Changing a nanobody's interface with a bacterial integrase core domain protein

The target was a bacterial integrase core domain protein: MNNENQKNQEVKEYTFDFSFRINIKRVRRIMREHGIRADIRQKNHNRKQEQEQIKAENLLNCQFKQTEPNKVWVTDTSEFTYGKNNKVRLHAVLDLYGSYPLSHLVSPTETAEAAVTVFKQAEEKAGAFAPMVHTDRGAAYTSQQFNNYLSSRNSVHSLSAPGTPRDNAVIEHFWSDFKYVWLAHQPHAEPLAELVDQIDRGFEYFTKIEISSKRNNLTAEDFRNEAIA

The starting nanobody, numbered sequentially along its chain, was: QLQLVESGGGLVQAGGSLRLSCTASGFTQLMGWFRQGPGKEREFVASIYVFSDETYYADSVKGRFTISRDNAKNTLYLQMNSLKSEDTAVYYCATSPVLRSRPRRPESYDYWGKGTRVTVSS

Folding the sequences together gives this model.
Amino acid sequence: MNNENQKNQEVKEYTFDFSFRINIKRVRRIMREHGIRADIRQKNHNRKQEQEQIKAENLLNCQFKQTEPNKVWVTDTSEFTYGKNNKVRLHAVLDLYGSYPLSHLVSPTETAEAAVTVFKQAEEKAGAFAPMVHTDRGAAYTSQQFNNYLSSRNSVHSLSAPGTPRDNAVIEHFWSDFKYVWLAHQPHAEPLAELVDQIDRGFEYFTKIEISSKRNNLTAEDFRNEAIA
Amino acid sequence: QLQLVESGGGLVQAGGSLRLSCTASGFTQLMGWFRQGPGKEREFVASIYVFSDETYYADSVKGRFTISRDNAKNTLYLQMNSLKSEDTAVYYCATSPVLRSRPRRPESYDYWGKGTRVTVSS
Repeated sequence: MNNENQKNQEVKEYTFDFSFRINIKRVRRIMREHGIRADIRQKNHNRKQEQEQIKAENLLNCQFKQTEPNKVWVTDTSEFTYGKNNKVRLHAVLDLYGSYPLSHLVSPTETAEAAVTVFKQAEEKAGAFAPMVHTDRGAAYTSQQFNNYLSSRNSVHSLSAPGTPRDNAVIEHFWSDFKYVWLAHQPHAEPLAELVDQIDRGFEYFTKIEISSKRNNLTAEDFRNEAIA
Repeated sequence: QLQLVESGGGLVQAGGSLRLSCTASGFTQLMGWFRQGPGKEREFVASIYVFSDETYYADSVKGRFTISRDNAKNTLYLQMNSLKSEDTAVYYCATSPVLRSRPRRPESYDYWGKGTRVTVSS
């Protein structure tokens, strides 16, 4: 019994957290009336501005039903291991529309240079740059270098509030699938090149092979390609 | 813009040695050497993963050539020993800020130097 299959075609909106669905028309109206888009990432000590910023952040977070690609990109890093005790960081940039992995990069540590590099790859892949990028508060993402880069691309930097894991739910779910659906079934990589190969094949799997009822039983790539005219 | 500056090419007798250098001006994670002989296609010579120091060599140079890096100078080296006339080529430095799983493939490299000529005389 598959009620998520193509039988329910009118539910084409992608959501990464069903518990936070809201009326997107109302949210868009409120954002236009307040010019919220440019100010959502600001943090301040003014109590009134903080209340308005919290309202804007809540409205934006509830606007997670993406209707087209390249509107909000999310990024995060996760730790992976090869050989005996060698650790690396895997950066990923996902388009919230269809949870599409735009780019990824392996590095020894989480740095601003690596974060900028993976977004340059994402832009090359997409042929565009999202007007909003969402991250947690990691040091690479709060760096001046990273934020100057986003400003140069006319992109608003949306930061997760402390203790608000649902803002990152799409990419946290992706990491869980990547580790426990894909890597757990690969042999342990001994040299770095083996881990990089396993990672690259994993991204191919989640992009071009895996289907999801959340994407009308399409692969991430097919779901994205239907939306791109 | 990442810039690559090669040096160390020249004329050398068969059996001799030569050391090529390549200085990169940016973030790199994969570095390598390729070469193109007269009338031949570009071919892989050697590569290195920057932070793991894992190295790869073409069979034709294994045991004679050594790839290495100086992290302080952000410089890639190719030590070429026991040179043969078939080693005559333009040698290219190549880099990528992205660590890719196929370090022998030219498609794994995003930036290329202008090359330095090595001529091995008999």

All structures and binding changes here were predicted by a computational model, and none was measured.

The first trial was S101P, in the nanobody's CDR3, where Ser101 lay against the target's helical residues Val196 and Asp197. Computed binding went down, so the starting design remained the reference. Proline kept those contacts and reached the target's Asp200, while the binder's Arg102 gained a salt bridge to Asp197. Its ring may have constrained the loop at a cost that outweighed these additions.

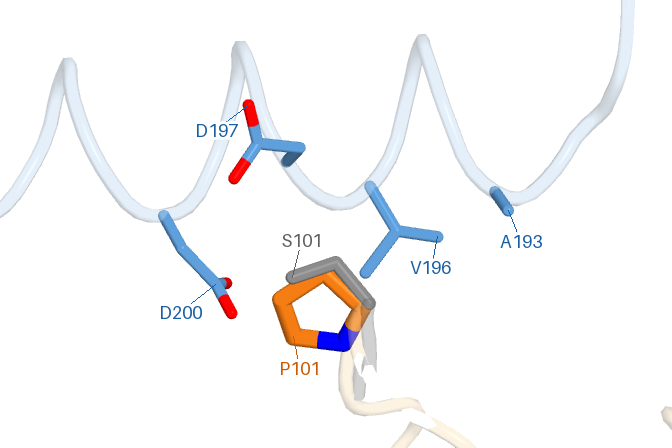
S101P near target Ala193, Val196, Asp197 and Asp200, with the old binder laid onto the new pose, the old side chain gray, the new one orange and target residues blue. Each close-up shows one of several predicted models, with close polar atoms joined by dashes; the discussion ignores those that don't recur across predictions.

F27M changed a CDR1 phenylalanine that rested on Glu113, Ala114 and Thr117 of a target helix. It was predicted to destabilize the complex severely. The variant could not be placed reliably, so its contacts were unknown, but a flexible chain may have been a poor substitute for the flat ring.

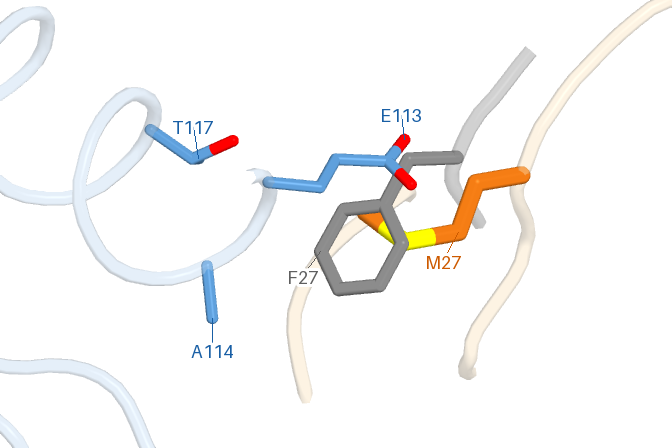
F27M with target Glu113, Ala114 and Thr117.

In CDR2, S52L replaced a serine that touched the target's Leu192. This variant badly underperformed the reference in silico. No dependable binding arrangement emerged, possibly because leucine needed more room than the site offered.

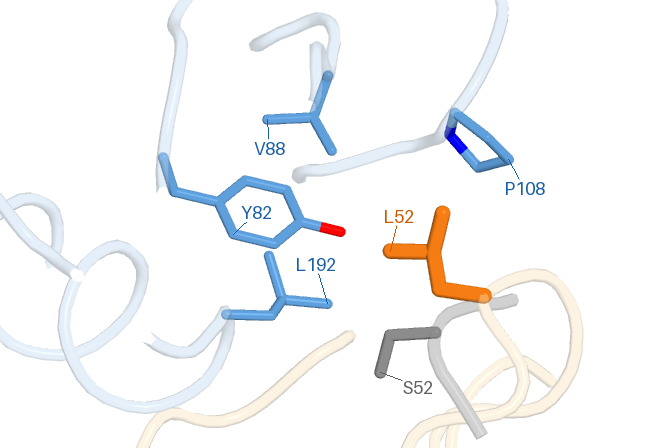
S52L with target Tyr82, Val88, Pro108 and Leu192.

F27W returned to the binder's ring over target Glu113, Ala114 and Thr117. Computed binding fell sharply. The modelled complex was uncertain, but the result suggested that being aromatic was not enough and that the larger indole fitted poorly.

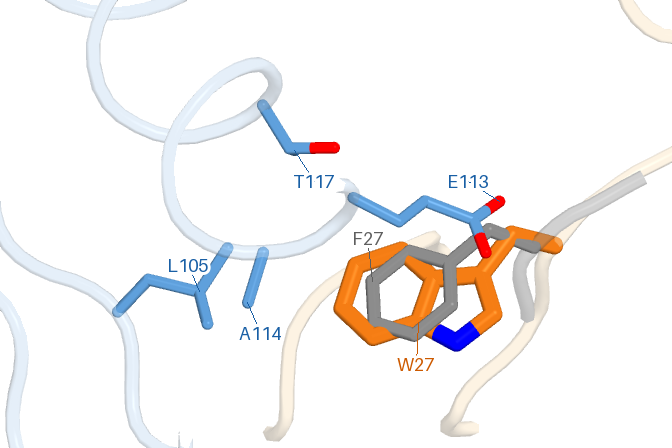
F27W with target Leu105, Glu113, Ala114 and Thr117.

F51N altered CDR2's Phe51, which sat among the target's strand residues Val88 and Ser107, loop residue Pro108 and helical Leu192. The predicted effect was strongly negative. There was no trustworthy structure to inspect, though a small polar amide would probably cover this mostly nonpolar patch poorly.

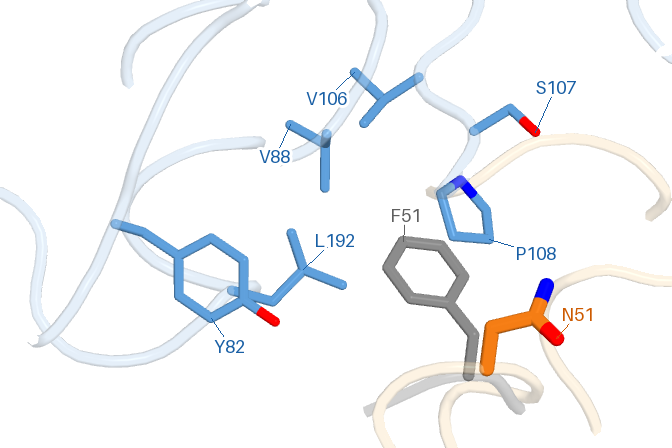
F51N with target Tyr82, Val88, Val106, Ser107, Pro108 and Leu192.

R100W replaced a CDR3 arginine that only grazed the target's Val196. The change was expected to hurt a great deal. It left the binder's placement unresolved, and arginine's marginal contact did not explain so large a loss.

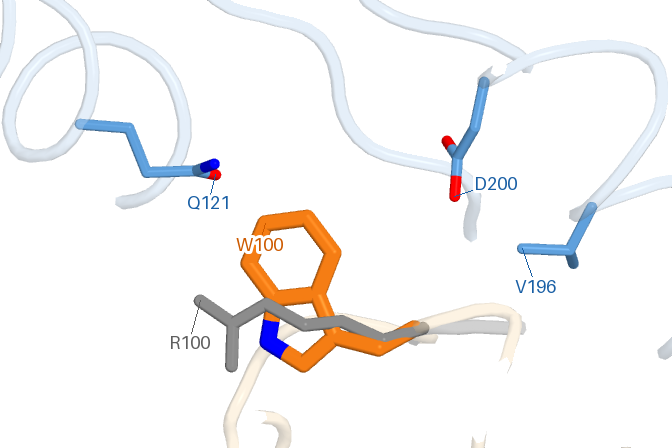
R100W, laid onto the earlier design's pose, with target Gln121, Val196 and Asp200.

Also in CDR3, P97L exchanged a proline that leaned on the target's Thr117. Computed binding dropped steeply. The model settled on no reliable complex; perhaps proline had held the loop in shape, or leucine was too bulky beside the helix.

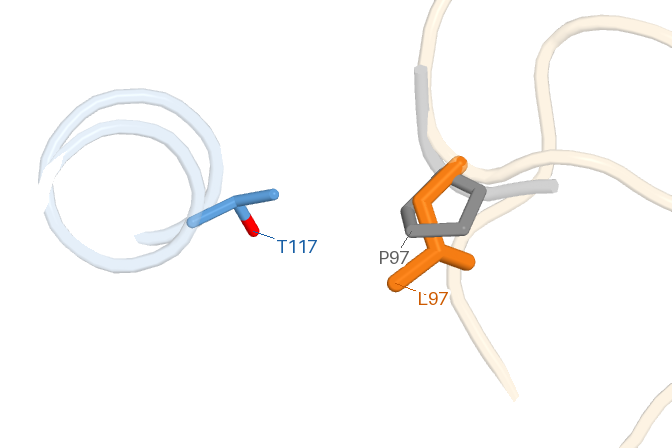
P97L with target Thr117.

L99N changed the CDR3 leucine that contacted the target's Leu192 and Val196. It was predicted to stabilize the complex, and the variant became the reference. Asn99 traded those nonpolar contacts for a hydrogen bond to the backbone of target Val106. An amide can pair with exposed backbone groups on a strand, which probably suited this position better.

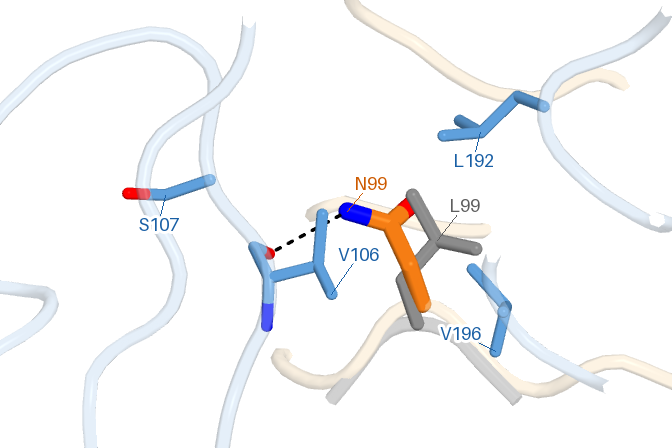
L99N with target Val106, Ser107, Leu192 and Val196.

On that background, Y49F removed the hydroxyl from Tyr49, which lay at the start of CDR2 against target Leu192 and Ala193. Computed binding was essentially unchanged, and the reference kept tyrosine. Phenylalanine made the same contacts, suggesting that the ring mattered more than the hydroxyl.

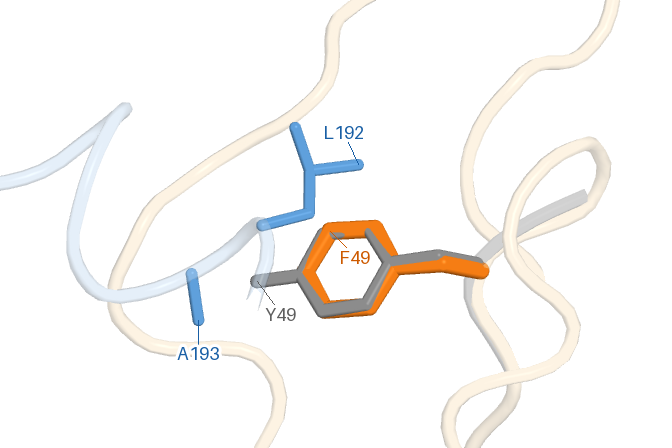
Y49F with target Leu192 and Ala193.

F51L put an aliphatic side chain in place of the binder's ring among target Val88, Ser107, Pro108 and Leu192. In silico, it underperformed by a wide margin. Leucine touched the same residues, although the binder's Gln29 lost its contact with Ser107. Together with F51N, this implied that the patch needed phenylalanine's broad shape as well as its hydrophobicity.

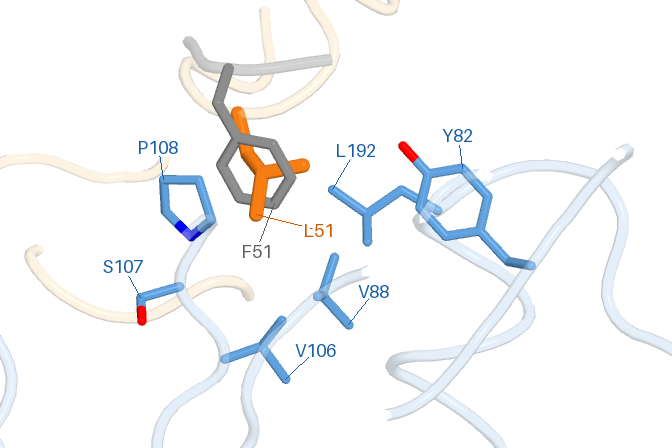
F51L with target Tyr82, Val88, Val106, Ser107, Pro108 and Leu192.

S101M lengthened the CDR3 side chain beside target Val196 and Asp197. A large destabilization was predicted. Like proline, methionine kept these contacts and added target Asp200, so nonpolar bulk near the aspartates may have crowded them or shielded their charges from water.

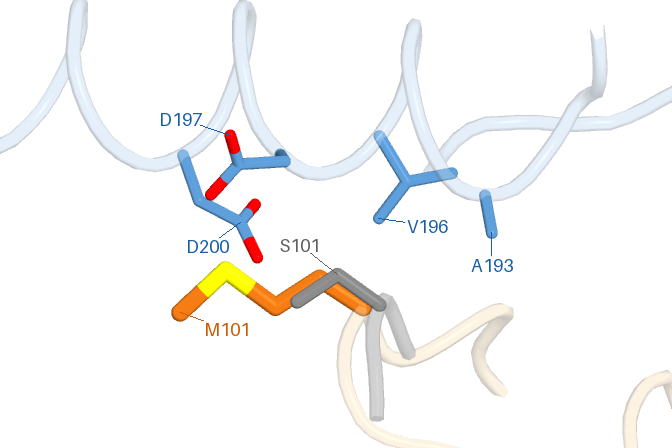
S101M with target Ala193, Val196, Asp197 and Asp200.

F27R introduced a positive charge where the binder's Phe27 met target Glu113, Ala114 and Thr117. Computed binding went far down. Arginine formed a salt bridge with Glu113 and still touched Thr117, but no longer Ala114. Elsewhere in the binder, Val98 reached target Leu105, while Gln29 lost its hold on target Val106 and Ser107, and Pro97 came off Thr117. The new charge pair apparently could not repay the loss of the ring and the disturbance around it.

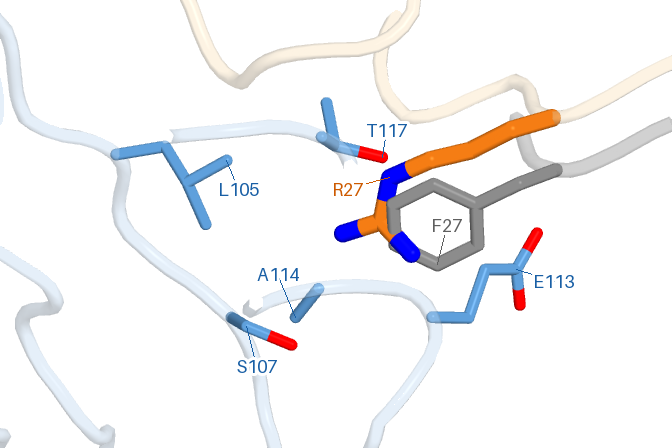
F27R with target Leu105, Ser107, Glu113, Ala114 and Thr117.

Q29S shortened the CDR1 glutamine that hydrogen bonded to the target's Val106 backbone and lay against Ser107. This was expected to hurt severely. No credible placement was found, and serine was plausibly too short to reach the strand.

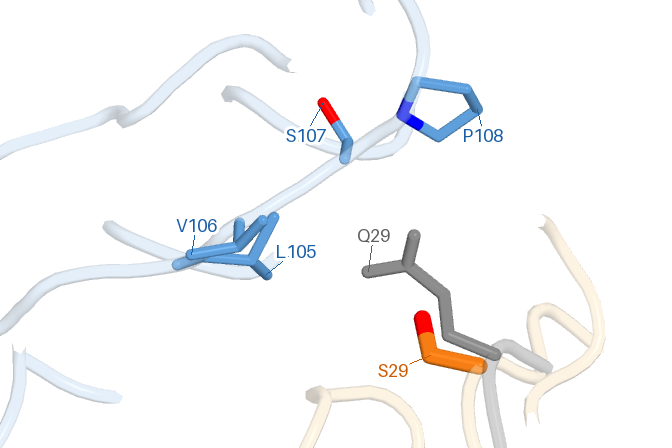
Q29S with target Leu105, Val106, Ser107 and Pro108.

S52A took the hydroxyl off the CDR2 serine next to target Leu192. The variant outperformed the reference in silico, so the change was carried forward with L99N. Alanine kept the Leu192 contact, and the binder's Glu54 regained a hydrogen bond to the target's Ala193 backbone that had been present in the starting design. Given the S52L result, the site seemed to welcome a nonpolar group only if it was small.

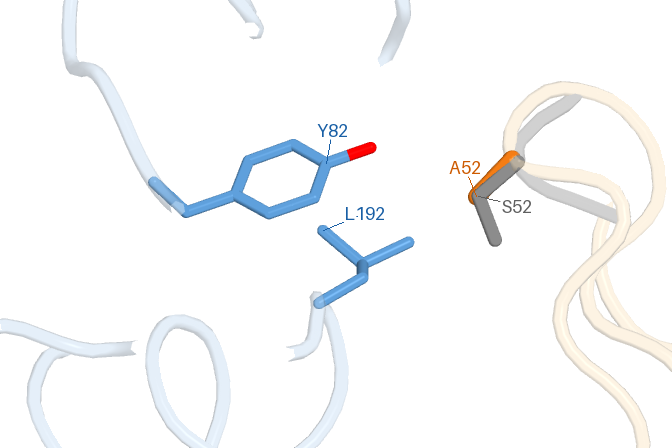
S52A with target Tyr82 and Leu192.

S101G removed the CDR3 side chain that touched target Val196 and Asp197. Computed binding went up, and this change also joined the reference. The Gly101 backbone hydrogen bonded to target Asp200. The binder's Tyr56 and Asn99 gained contacts with target Ala193 and Val196, respectively, and its Arg102 formed a salt bridge with Asp197, although its Phe27 left target Ala114. Glycine probably let the loop settle in a way that serine, proline and methionine did not. The salt bridge had also appeared with S101P, so it was unlikely to be the whole explanation.

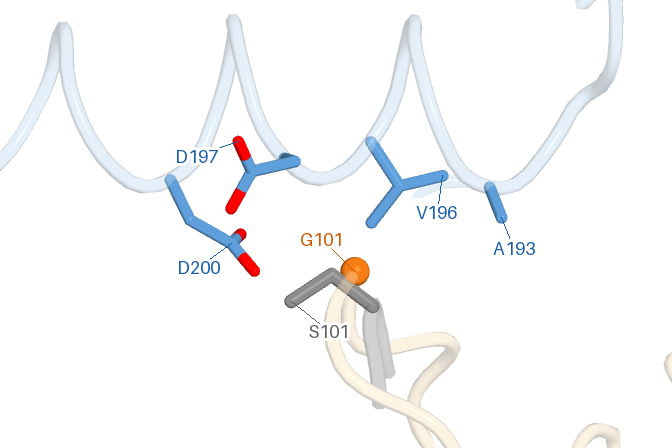
S101G with target Ala193, Val196, Asp197 and Asp200.

Y49M swapped the binder's ring on target Leu192 and Ala193 for a flexible chain. The predicted effect was negative, and tyrosine stayed. Methionine retained those contacts and the binder's Phe51 reached target Val106, but Asn99 of the binder lost its hydrogen bond to that residue's backbone. Since phenylalanine had been tolerated, a ring here may have helped to seat the neighboring loops.

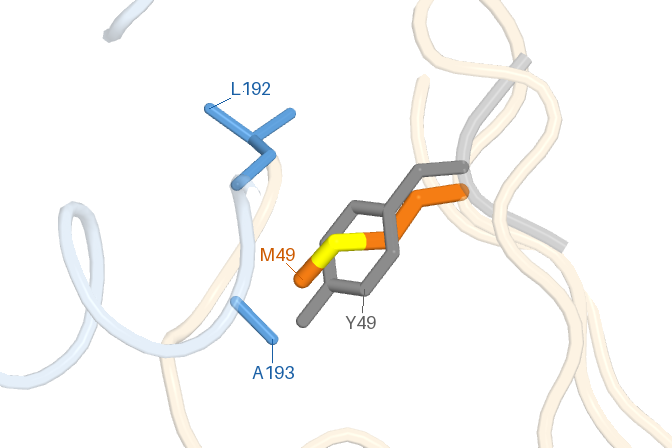
Y49M with target Leu192 and Ala193.

The best design overall was L99N+S52A+S101G, which far outperformed the starting nanobody in silico and had a confidently predicted interface: QLQLVESGGGLVQAGGSLRLSCTASGFTQLMGWFRQGPGKEREFVASIYVFADETYYADSVKGRFTISRDNAKNTLYLQMNSLKSEDTAVYYCATSPVNRGRPRRPESYDYWGKGTRVTVSS

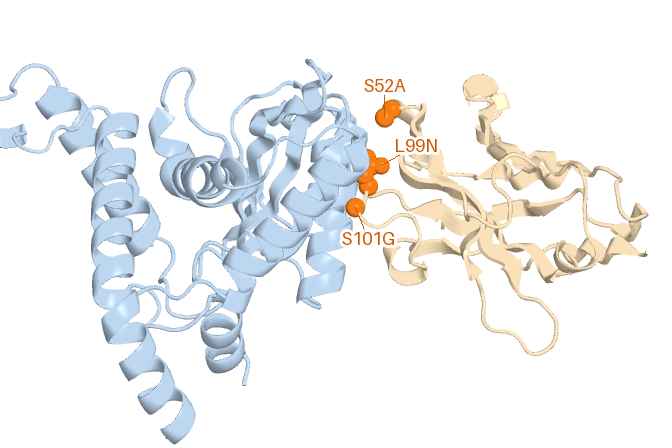
The whole final complex, with the target pale blue, the binder pale orange and the side chains changed by L99N+S52A+S101G as orange spheres.

Against this target, the predictions favored a binder with phenylalanine at 27 on the target's Glu113 and Thr117, phenylalanine at 51 among its Val88, Ser107, Pro108 and Leu192, and an aromatic ring at 49 on its Leu192 and Ala193. They also favored polar side chains able to reach the target's backbone, with Gln29 and Asn99 bonding to Val106. Small residues did best beside the helical stretch from target Leu192 to Asp200, namely alanine at binder position 52 and glycine at 101. The binder's Pro97 and Arg100 were worth keeping, though each was tested against only one alternative, while its Glu54, Tyr56, Val98 and Arg102 made contacts but were never varied. The predictions argued against adding bulk at 52 or 101, shortening Gln29 or replacing either interface phenylalanine, even when the replacement brought an extra contact or a salt bridge.